# Recognition of a PIN Domain Nuclease by a Minibinder

The target was a PIN domain nuclease from Bacteroidota, a component of a toxin-antitoxin system.

Target sequence: MTDISLEYVADTMAVVLWLEQRKLPPIITEIFEMSNQIDSNISIWIPAIVMAEIGYLFEKGRIETSLKDVQALIASNNRFKIADLTNDIILKSFEIKDIPELHDRLIAGTAYTFNCPLLTNDPKIEKSSFVKTIWK

Starting binder, 78 residues: QRISSKSLKLYVGYKRVFKEGAGEKDTAKLFAKLDFIPGSSPDNRDEVIAVLEIYKAEEPDPSIREAVQAFIEKLRAQ

Predicted structure:
Amino acid sequence: MTDISLEYVADTMAVVLWLEQRKLPPIITEIFEMSNQIDSNISIWIPAIVMAEIGYLFEKGRIETSLKDVQALIASNNRFKIADLTNDIILKSFEIKDIPELHDRLIAGTAYTFNCPLLTNDPKIEKSSFVKTIWK
Amino acid sequence: QRISSKSLKLYVGYKRVFKEGAGEKDTAKLFAKLDFIPGSSPDNRDEVIAVLEIYKAEEPDPSIREAVQAFIEKLRAQ
Repeated sequence: MTDISLEYVADTMAVVLWLEQRKLPPIITEIFEMSNQIDSNISIWIPAIVMAEIGYLFEKGRIETSLKDVQALIASNNRFKIADLTNDIILKSFEIKDIPELHDRLIAGTAYTFNCPLLTNDPKIEKSSFVKTIWK
Repeated sequence: QRISSKSLKLYVGYKRVFKEGAGEKDTAKLFAKLDFIPGSSPDNRDEVIAVLEIYKAEEPDPSIREAVQAFIEKLRAQ
């Protein structure tokens, strides 16, 4: 046994809180810190829709993390990757009937399609039967 | 020039604290929050100053630029 890959999808707040060095649950901090370990086999996917939300929130002055900051993160650490919004993710997102809002559904749909946990504190996503979430 | 992951988090963390502290009259309170940013240490002083100079050059608000300069000067006086 040599190649166990750890895969996570991060929502907007997970990325922003980590980059801004704001308070995070220890489990989330631990996952992000594994991305800094030289011999770890971890991928943290950032959905394209999360990138769009970061750009919007920064433009409105609600966060201090810019798209340039996220691009610098990805450039400096190849464990962080963009999950493009593909047709397959869109189709899978519409199987998630227990999440009504489109934005949340597309984020959850990315994790559902990738079959990996979603790092989120959104209670509407946490209640879904379609995706496993981690926050506490 | 390419920024390291450590320098990136220092940059974003400092940017966040200075922008949240815009208008804060108590300079000592603001500076105390900056000392809690992980990676901020005496052995890192030159890297911290370099990061702060980058942020200062990009910040459009003159009152925030003044606060950043004051913190840089505090670090250099050590």

The site spanned helices and adjoining loops of the target. It combined a hydrophobic patch, including Leu19, Ala72 and Leu73, with the acidic Glu20, Glu64 and Asp69 and the loop residues Gln21 and Arg22. The binder met this surface mainly through its first helix.

All structures and binding effects were computed in silico, not measured. Each round introduced mutations into the best binder so far, called the parent sequence, and compared the variant with it.

## 1. p.Lys19Gln

The computed call for p.Lys19Gln was that binding fell sharply. Lys19, on the binder's first helix, had rested against target Glu64, whereas the variant could not be placed reliably on the target. Glutamine is polar but uncharged, so the loss suggested that a positive charge mattered beside this acidic residue. The starting design remained the parent sequence.

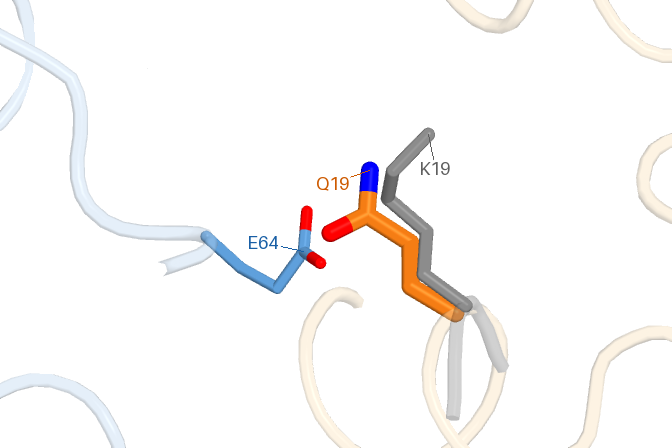
The p.Lys19Gln variant overlaid on the parent pose near target Glu64, with the old side chain gray, the new one orange and the target blue. Here and below, any dashes link polar atoms that lie close in one sampled model; the description keeps to bonds found in a majority of the models.

## 2. p.Arg16Gln

The modelled interaction of the p.Arg16Gln variant lost much of its strength against the parent sequence. Binder Arg16 had hydrogen-bonded to the backbone of target Glu20 and Gln21 and lain against Glu20, Arg22 and Glu64, despite sharing a charge with Arg22. No dependable binding mode emerged with glutamine, which perhaps could not span the same surface. The mutation was dropped.

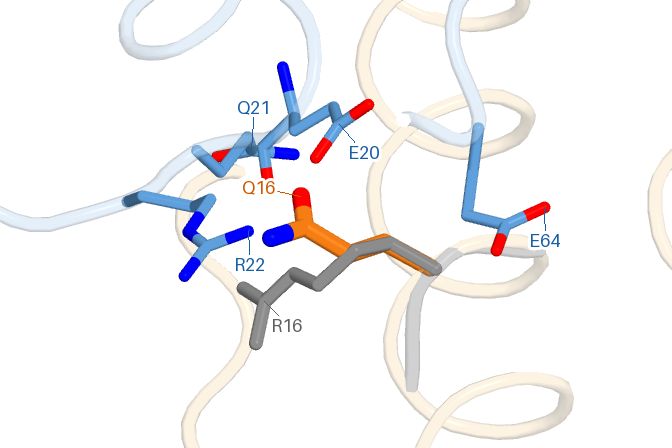
The p.Arg16Gln variant overlaid on the parent pose, with target Glu20, Gln21, Arg22 and Glu64.

## 3. p.Lys9Arg

The p.Lys9Arg mutation yielded a binder predicted to grip the target more firmly than the parent sequence. Lys9, in the binder's first helix, had contacted target Trp18 and Gln21, with a backbone hydrogen bond to the latter. Arginine kept these contacts, reached target Leu19 and hydrogen-bonded to the backbone of Trp18. Its broad guanidinium group offers more donors and more surface than an amine, which apparently outweighed a lost salt bridge between binder Glu20 and target Arg22. The mutation was carried forward.

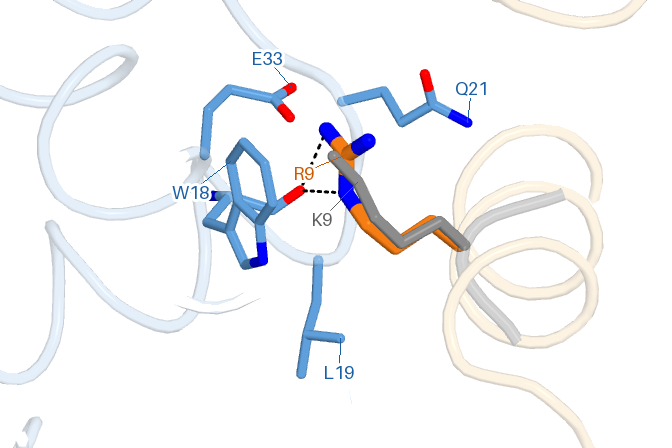
The p.Lys9Arg mutation beside target Trp18, Leu19, Gln21 and Glu33.

## 4. p.Lys15Arg

The predicted verdict on p.Lys15Arg was essentially unchanged binding. At this position in the first helix, both side chains hydrogen-bonded to the backbone of target Glu64 and formed a salt bridge with target Asp69, although arginine gave up the packing against Glu64. Either basic group seemed sufficient, and the parent sequence kept its lysine.

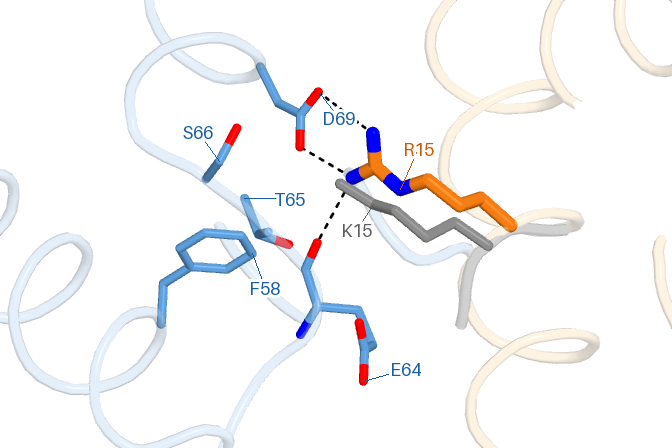
The p.Lys15Arg mutation among target Phe58, Glu64, Thr65, Ser66 and Asp69.

## 5. p.Gly13Asn and p.Arg16Trp

For the variant combining p.Gly13Asn and p.Arg16Trp, binding was expected to be far weaker than that of the parent sequence. Binder Gly13 had only grazed target Leu19 and Glu20, while binder Arg16 had hydrogen-bonded to the backbone of that glutamate. The variant gave no credible complex and was set aside. Asparagine may have crowded the helix face, or the rigid indole may have fitted poorly where arginine could bend, but the effects could not be separated.

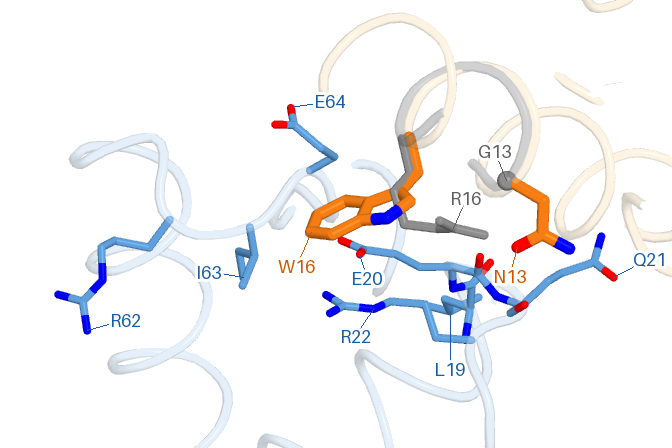
The p.Gly13Asn and p.Arg16Trp variant overlaid on the parent pose, near target Leu19, Glu20, Gln21, Arg22 and Glu64.

## 6. p.Val12Arg and p.Arg16Lys

For p.Val12Arg with p.Arg16Lys, the call was a steep drop in predicted binding. Val12, in the binder's first helix, had nestled against target Leu19, Glu20 and Asp69. Despite those nearby acids, the variant's position on the target was uncertain. A long, charged residue may not have fitted the space valine occupied, and lysine may not have reproduced the contacts of binder Arg16. Neither mutation could be blamed alone, and neither was kept.

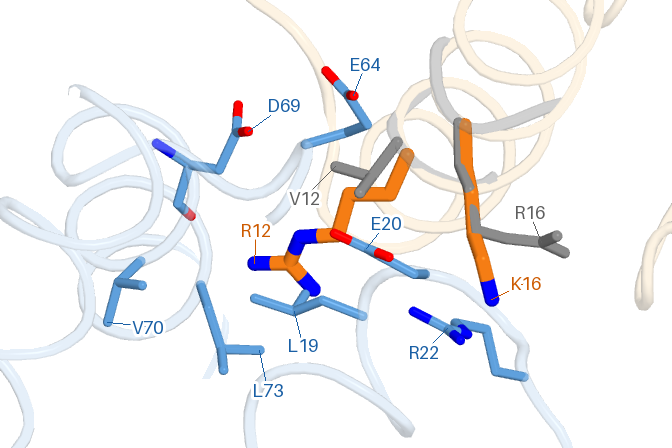
The p.Val12Arg and p.Arg16Lys variant overlaid on the parent pose, near target Leu19, Glu20, Arg22, Glu64 and Asp69.

## 7. p.Ser5Glu

The modelled interaction of the p.Ser5Glu variant gained strength over the parent sequence. Ser5, early in the binder's first helix, had scarcely reached target Leu73, Ser76 and Asn77. Glutamate hydrogen-bonded to target Trp18, Asn36 and Asn77 and leaned against Trp18 and Leu73. Its extra length probably delivered the carboxylate to the indole and amide donors while its methylene groups covered nonpolar surface. Glu5 joined Arg9 in the parent sequence.

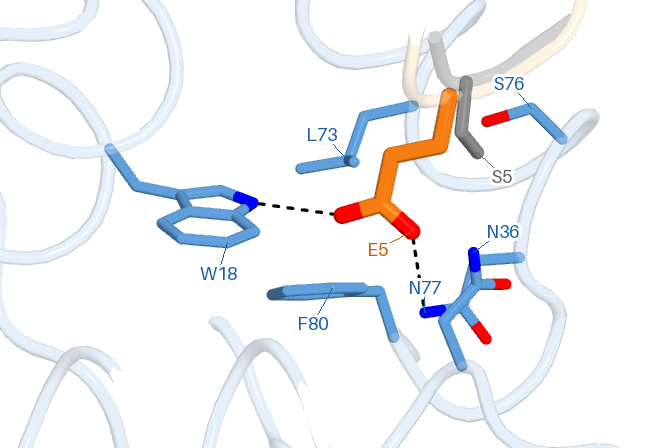
The p.Ser5Glu mutation among target Trp18, Asn36, Leu73, Ser76, Asn77 and Phe80.

## 8. p.Glu5Ala

The p.Glu5Ala mutation yielded a binder predicted to hold the target less firmly than the parent sequence. Alanine, whose side chain cannot hydrogen-bond, merely brushed target Asn36, Leu73 and Ser76. Binder Leu8 gained a contact with target Asp69, but this apparently did not make up for the missing polar network. Glutamate was retained.

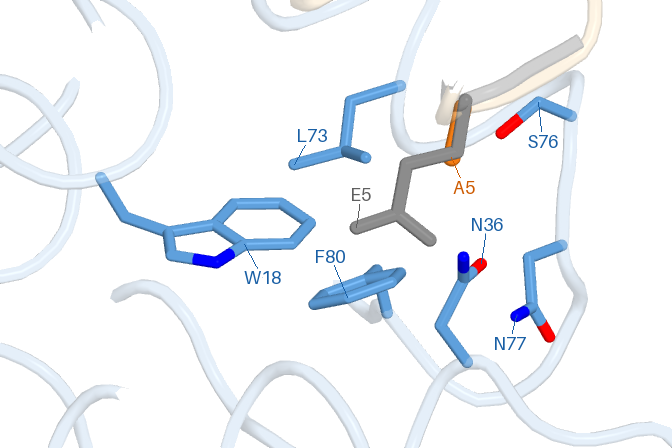
The p.Glu5Ala mutation with target Trp18, Asn36, Leu73, Ser76 and Asn77.

## 9. p.Lys19Arg

The computed verdict on p.Lys19Arg was little change in binding. Arginine preserved the contact with target Glu64 and added a salt bridge to it. Taken with the glutamine variant, this suggested that positive charge mattered more than the group carrying it; a salt bridge often repays little more than the cost of displacing water. The parent sequence stayed as it was.

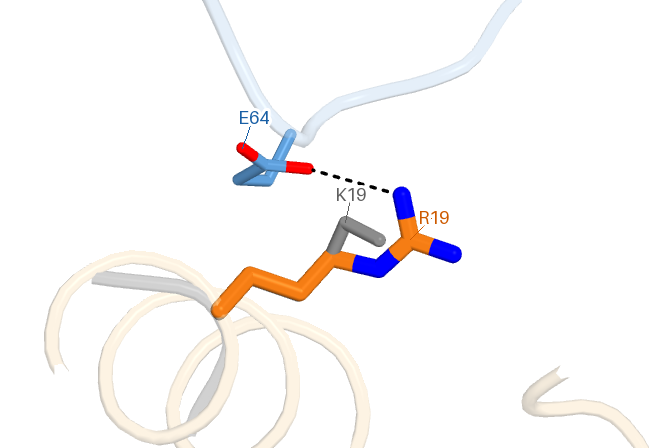
The p.Lys19Arg mutation next to target Glu64.

## 10. p.Glu5Arg

For the p.Glu5Arg variant, binding was expected to be much weaker than that of the parent sequence. Arginine hydrogen-bonded to the backbone of target Asn36 and Ser76 and touched Asn36 and Asn77, but abandoned Trp18 and Leu73. Binder Lys15 also lost its packing against target Glu64. A donor had replaced an acceptor, and its new bonds seemed a poor substitute for those of glutamate. The mutation was discarded.

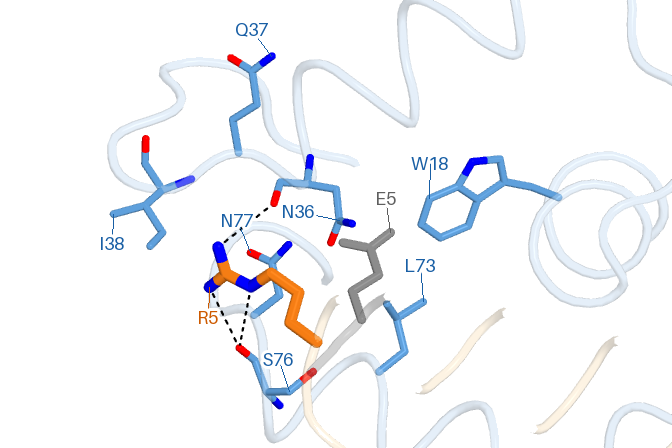
The p.Glu5Arg mutation near target Trp18, Asn36, Leu73, Ser76 and Asn77.

## 11. p.Arg2Asn and p.Glu5Asp

The call for p.Arg2Asn with p.Glu5Asp was that predicted binding went down. Arg2, in a binder loop, had skimmed target Ala75, and asparagine made no lasting contact. Aspartate hydrogen-bonded to target Ser76 and Asn77 and lay against Asn36, but missed Trp18 and Leu73. It has the charge of glutamate with one methylene fewer, so lost reach was a plausible cause, although the loop mutation may have contributed. Neither was kept.

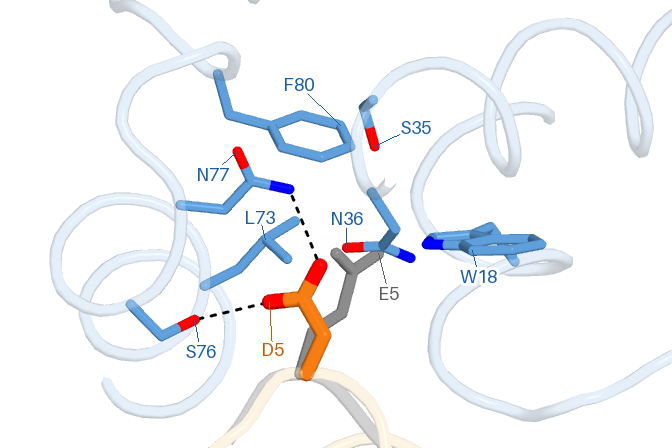
The p.Glu5Asp mutation among target Trp18, Asn36, Leu73, Ser76 and Asn77.

## 12. p.Lys15Met

The computed interaction of the p.Lys15Met variant lost a great deal of strength against the parent sequence. Binder Lys15 had linked the backbone of target Glu64 with the carboxylate of Asp69, and without it no trustworthy arrangement was found. Methionine approaches lysine in length but has neither its charge nor its donor group. Since arginine had been tolerated, the basic tip appeared to be the important feature. Lysine stayed.

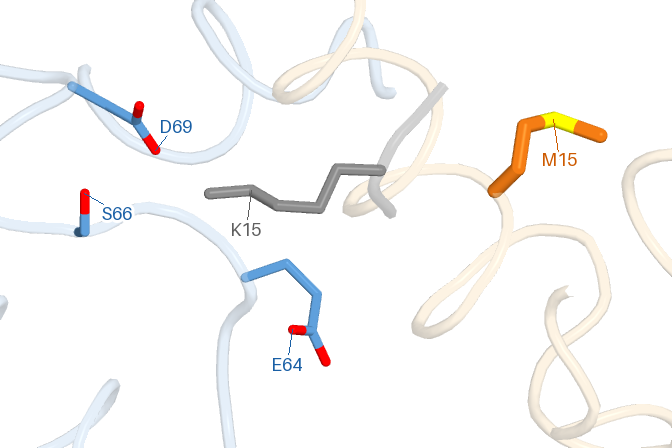
The p.Lys15Met variant overlaid on the parent pose, with target Glu64, Ser66 and Asp69.

## 13. p.Leu8Trp

The p.Leu8Trp mutation yielded a binder predicted to grip the target far less firmly than the parent sequence. Leu8, in the binder's first helix, had sat against the hydrophobic patch of target Leu19, Ala72 and Leu73. The variant had no well-defined placement, suggesting that the indole, although largely nonpolar, was too bulky for this space. Leucine was retained.

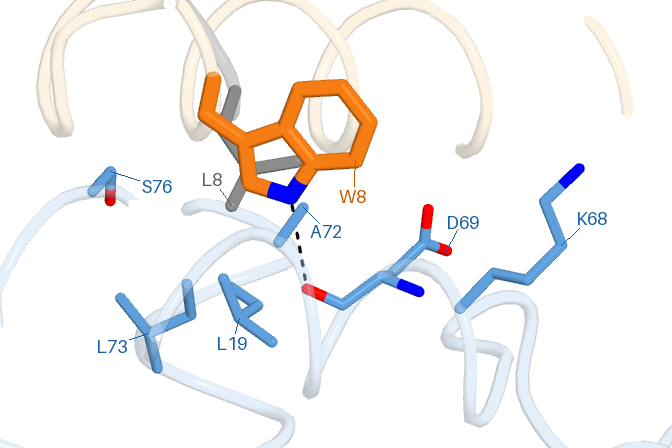
The p.Leu8Trp mutation near target Leu19, Asp69, Ala72 and Leu73.

## 14. p.Arg16His

The predicted verdict on p.Arg16His was roughly unchanged binding. Histidine still lay against target Glu20, Arg22 and Glu64, and a hydrogen bond to Glu20 replaced the one to its backbone. The close approach of like charges at target Arg22 disappeared, as did the packing of binder Glu5 against target Trp18. Histidine is usually neutral, so fit and hydrogen bonding seemed to matter more here than charge, though the contacts did not establish why glutamine had failed. The parent sequence kept Arg16.

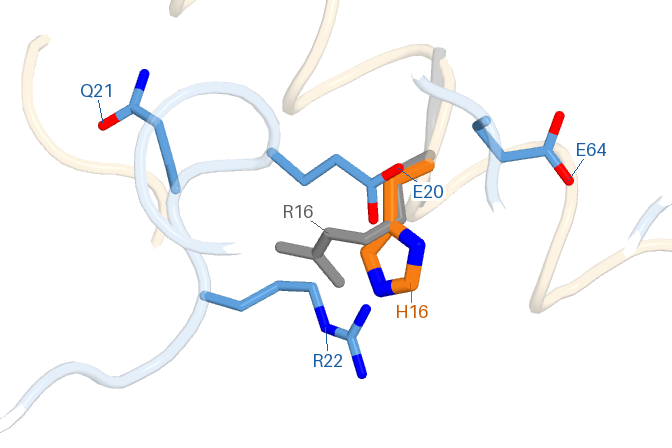
The p.Arg16His mutation beside target Glu20, Gln21, Arg22 and Glu64.

## 15. p.Ile3Phe and p.Lys19Arg

For the variant carrying p.Ile3Phe and p.Lys19Arg, binding was expected to be stronger than that of the parent sequence. Phe3, in the binder's N-terminal loop, only grazed target Ser76, as isoleucine had, and binder Arg19 again formed a salt bridge with target Glu64. Binder Gln1 now touched target Ala75 and hydrogen-bonded to the backbone of Ser76. Meanwhile, binder Glu5 and Lys15 lost their packing against target Trp18 and Glu64, respectively, and the like-charged Glu20 residues of the two chains drew close.

Because p.Lys19Arg alone had made little difference to the same parent sequence, the gain appeared to require p.Ile3Phe, by itself or in combination. Its own contacts did not explain this, although it may have repositioned the N-terminus. Both mutations were carried forward.

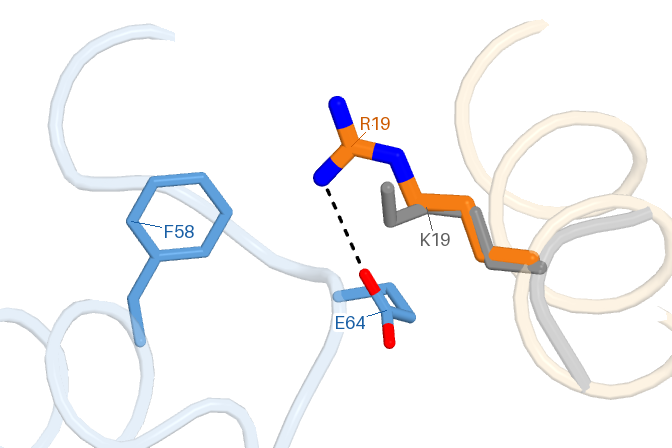
The p.Lys19Arg mutation with target Phe58 and Glu64.

## 16. p.Pro38Val

The computed call for p.Pro38Val was a large fall in binding. Pro38, in a binder loop, had rested on target Gln21, whereas valine found no stable contact. Binder Gln1 lost its hydrogen bond to target Ser76, and binder Arg16 lost its hold on target Glu20, although binder Glu5 regained its packing against target Trp18. Proline restricts the backbone, so these scattered changes suggested that the loop's shape helped seat the binder. The mutation was dropped.

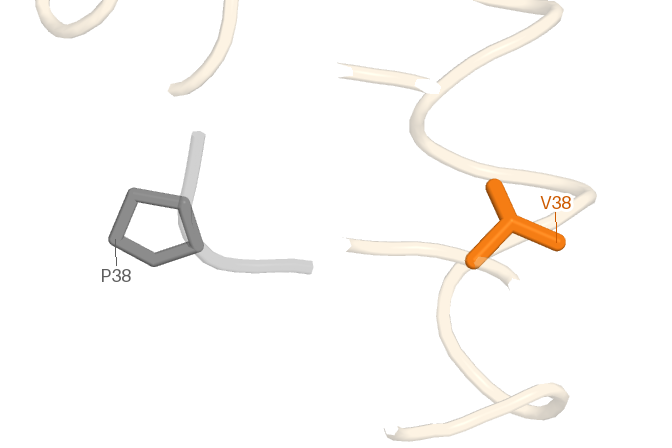
The p.Pro38Val mutation, with the parent binder overlaid on the variant's pose.

## The resulting binder

The best design was that of round 15, carrying p.Ile3Phe, p.Ser5Glu, p.Lys9Arg and p.Lys19Arg. It was predicted to bind far better than the starting design, and its interface was modelled with confidence.

Final sequence: QRFSEKSLRLYVGYKRVFREGAGEKDTAKLFAKLDFIPGSSPDNRDEVIAVLEIYKAEEPDPSIREAVQAFIEKLRAQ

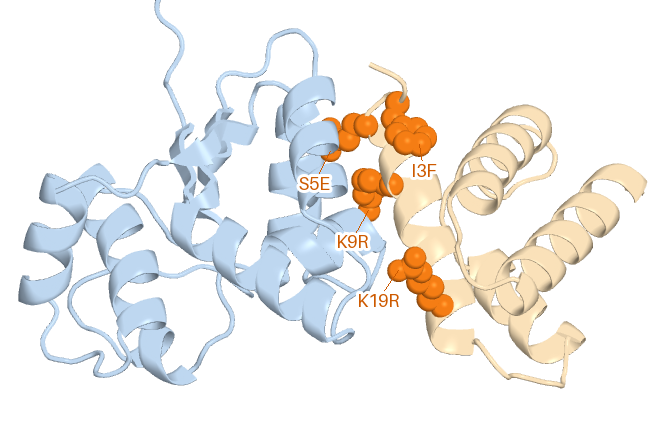
The final complex, with the target pale blue, the binder pale orange and the side chains that differ from the start as orange spheres.

## What the target asked of a binder

The predictions favored one helix face with a compact hydrophobic centre and polar ends. Binder Leu8 and Val12 formed the centre, around target Leu19. At one end, binder position 5 did best with glutamate, an acceptor long enough to join target Trp18, Asn36 and Asn77, and position 9 with arginine, which reached the backbone of Trp18. At the other, binder positions 15 and 19 called for lysine or arginine facing target Asp69 and Glu64, while position 16 accepted arginine or histidine against target Glu20. Outside the helix, the predictions favored binder Pro38, and Phe3 in the company of Arg19.

They argued against tryptophan at binder position 8, a short or positive side chain at 5, loss of charge at 15 or 19, glutamine at 16 and valine at 38. Larger residues at 12 and 13 were also suspect, although these had been tested only alongside mutations at position 16.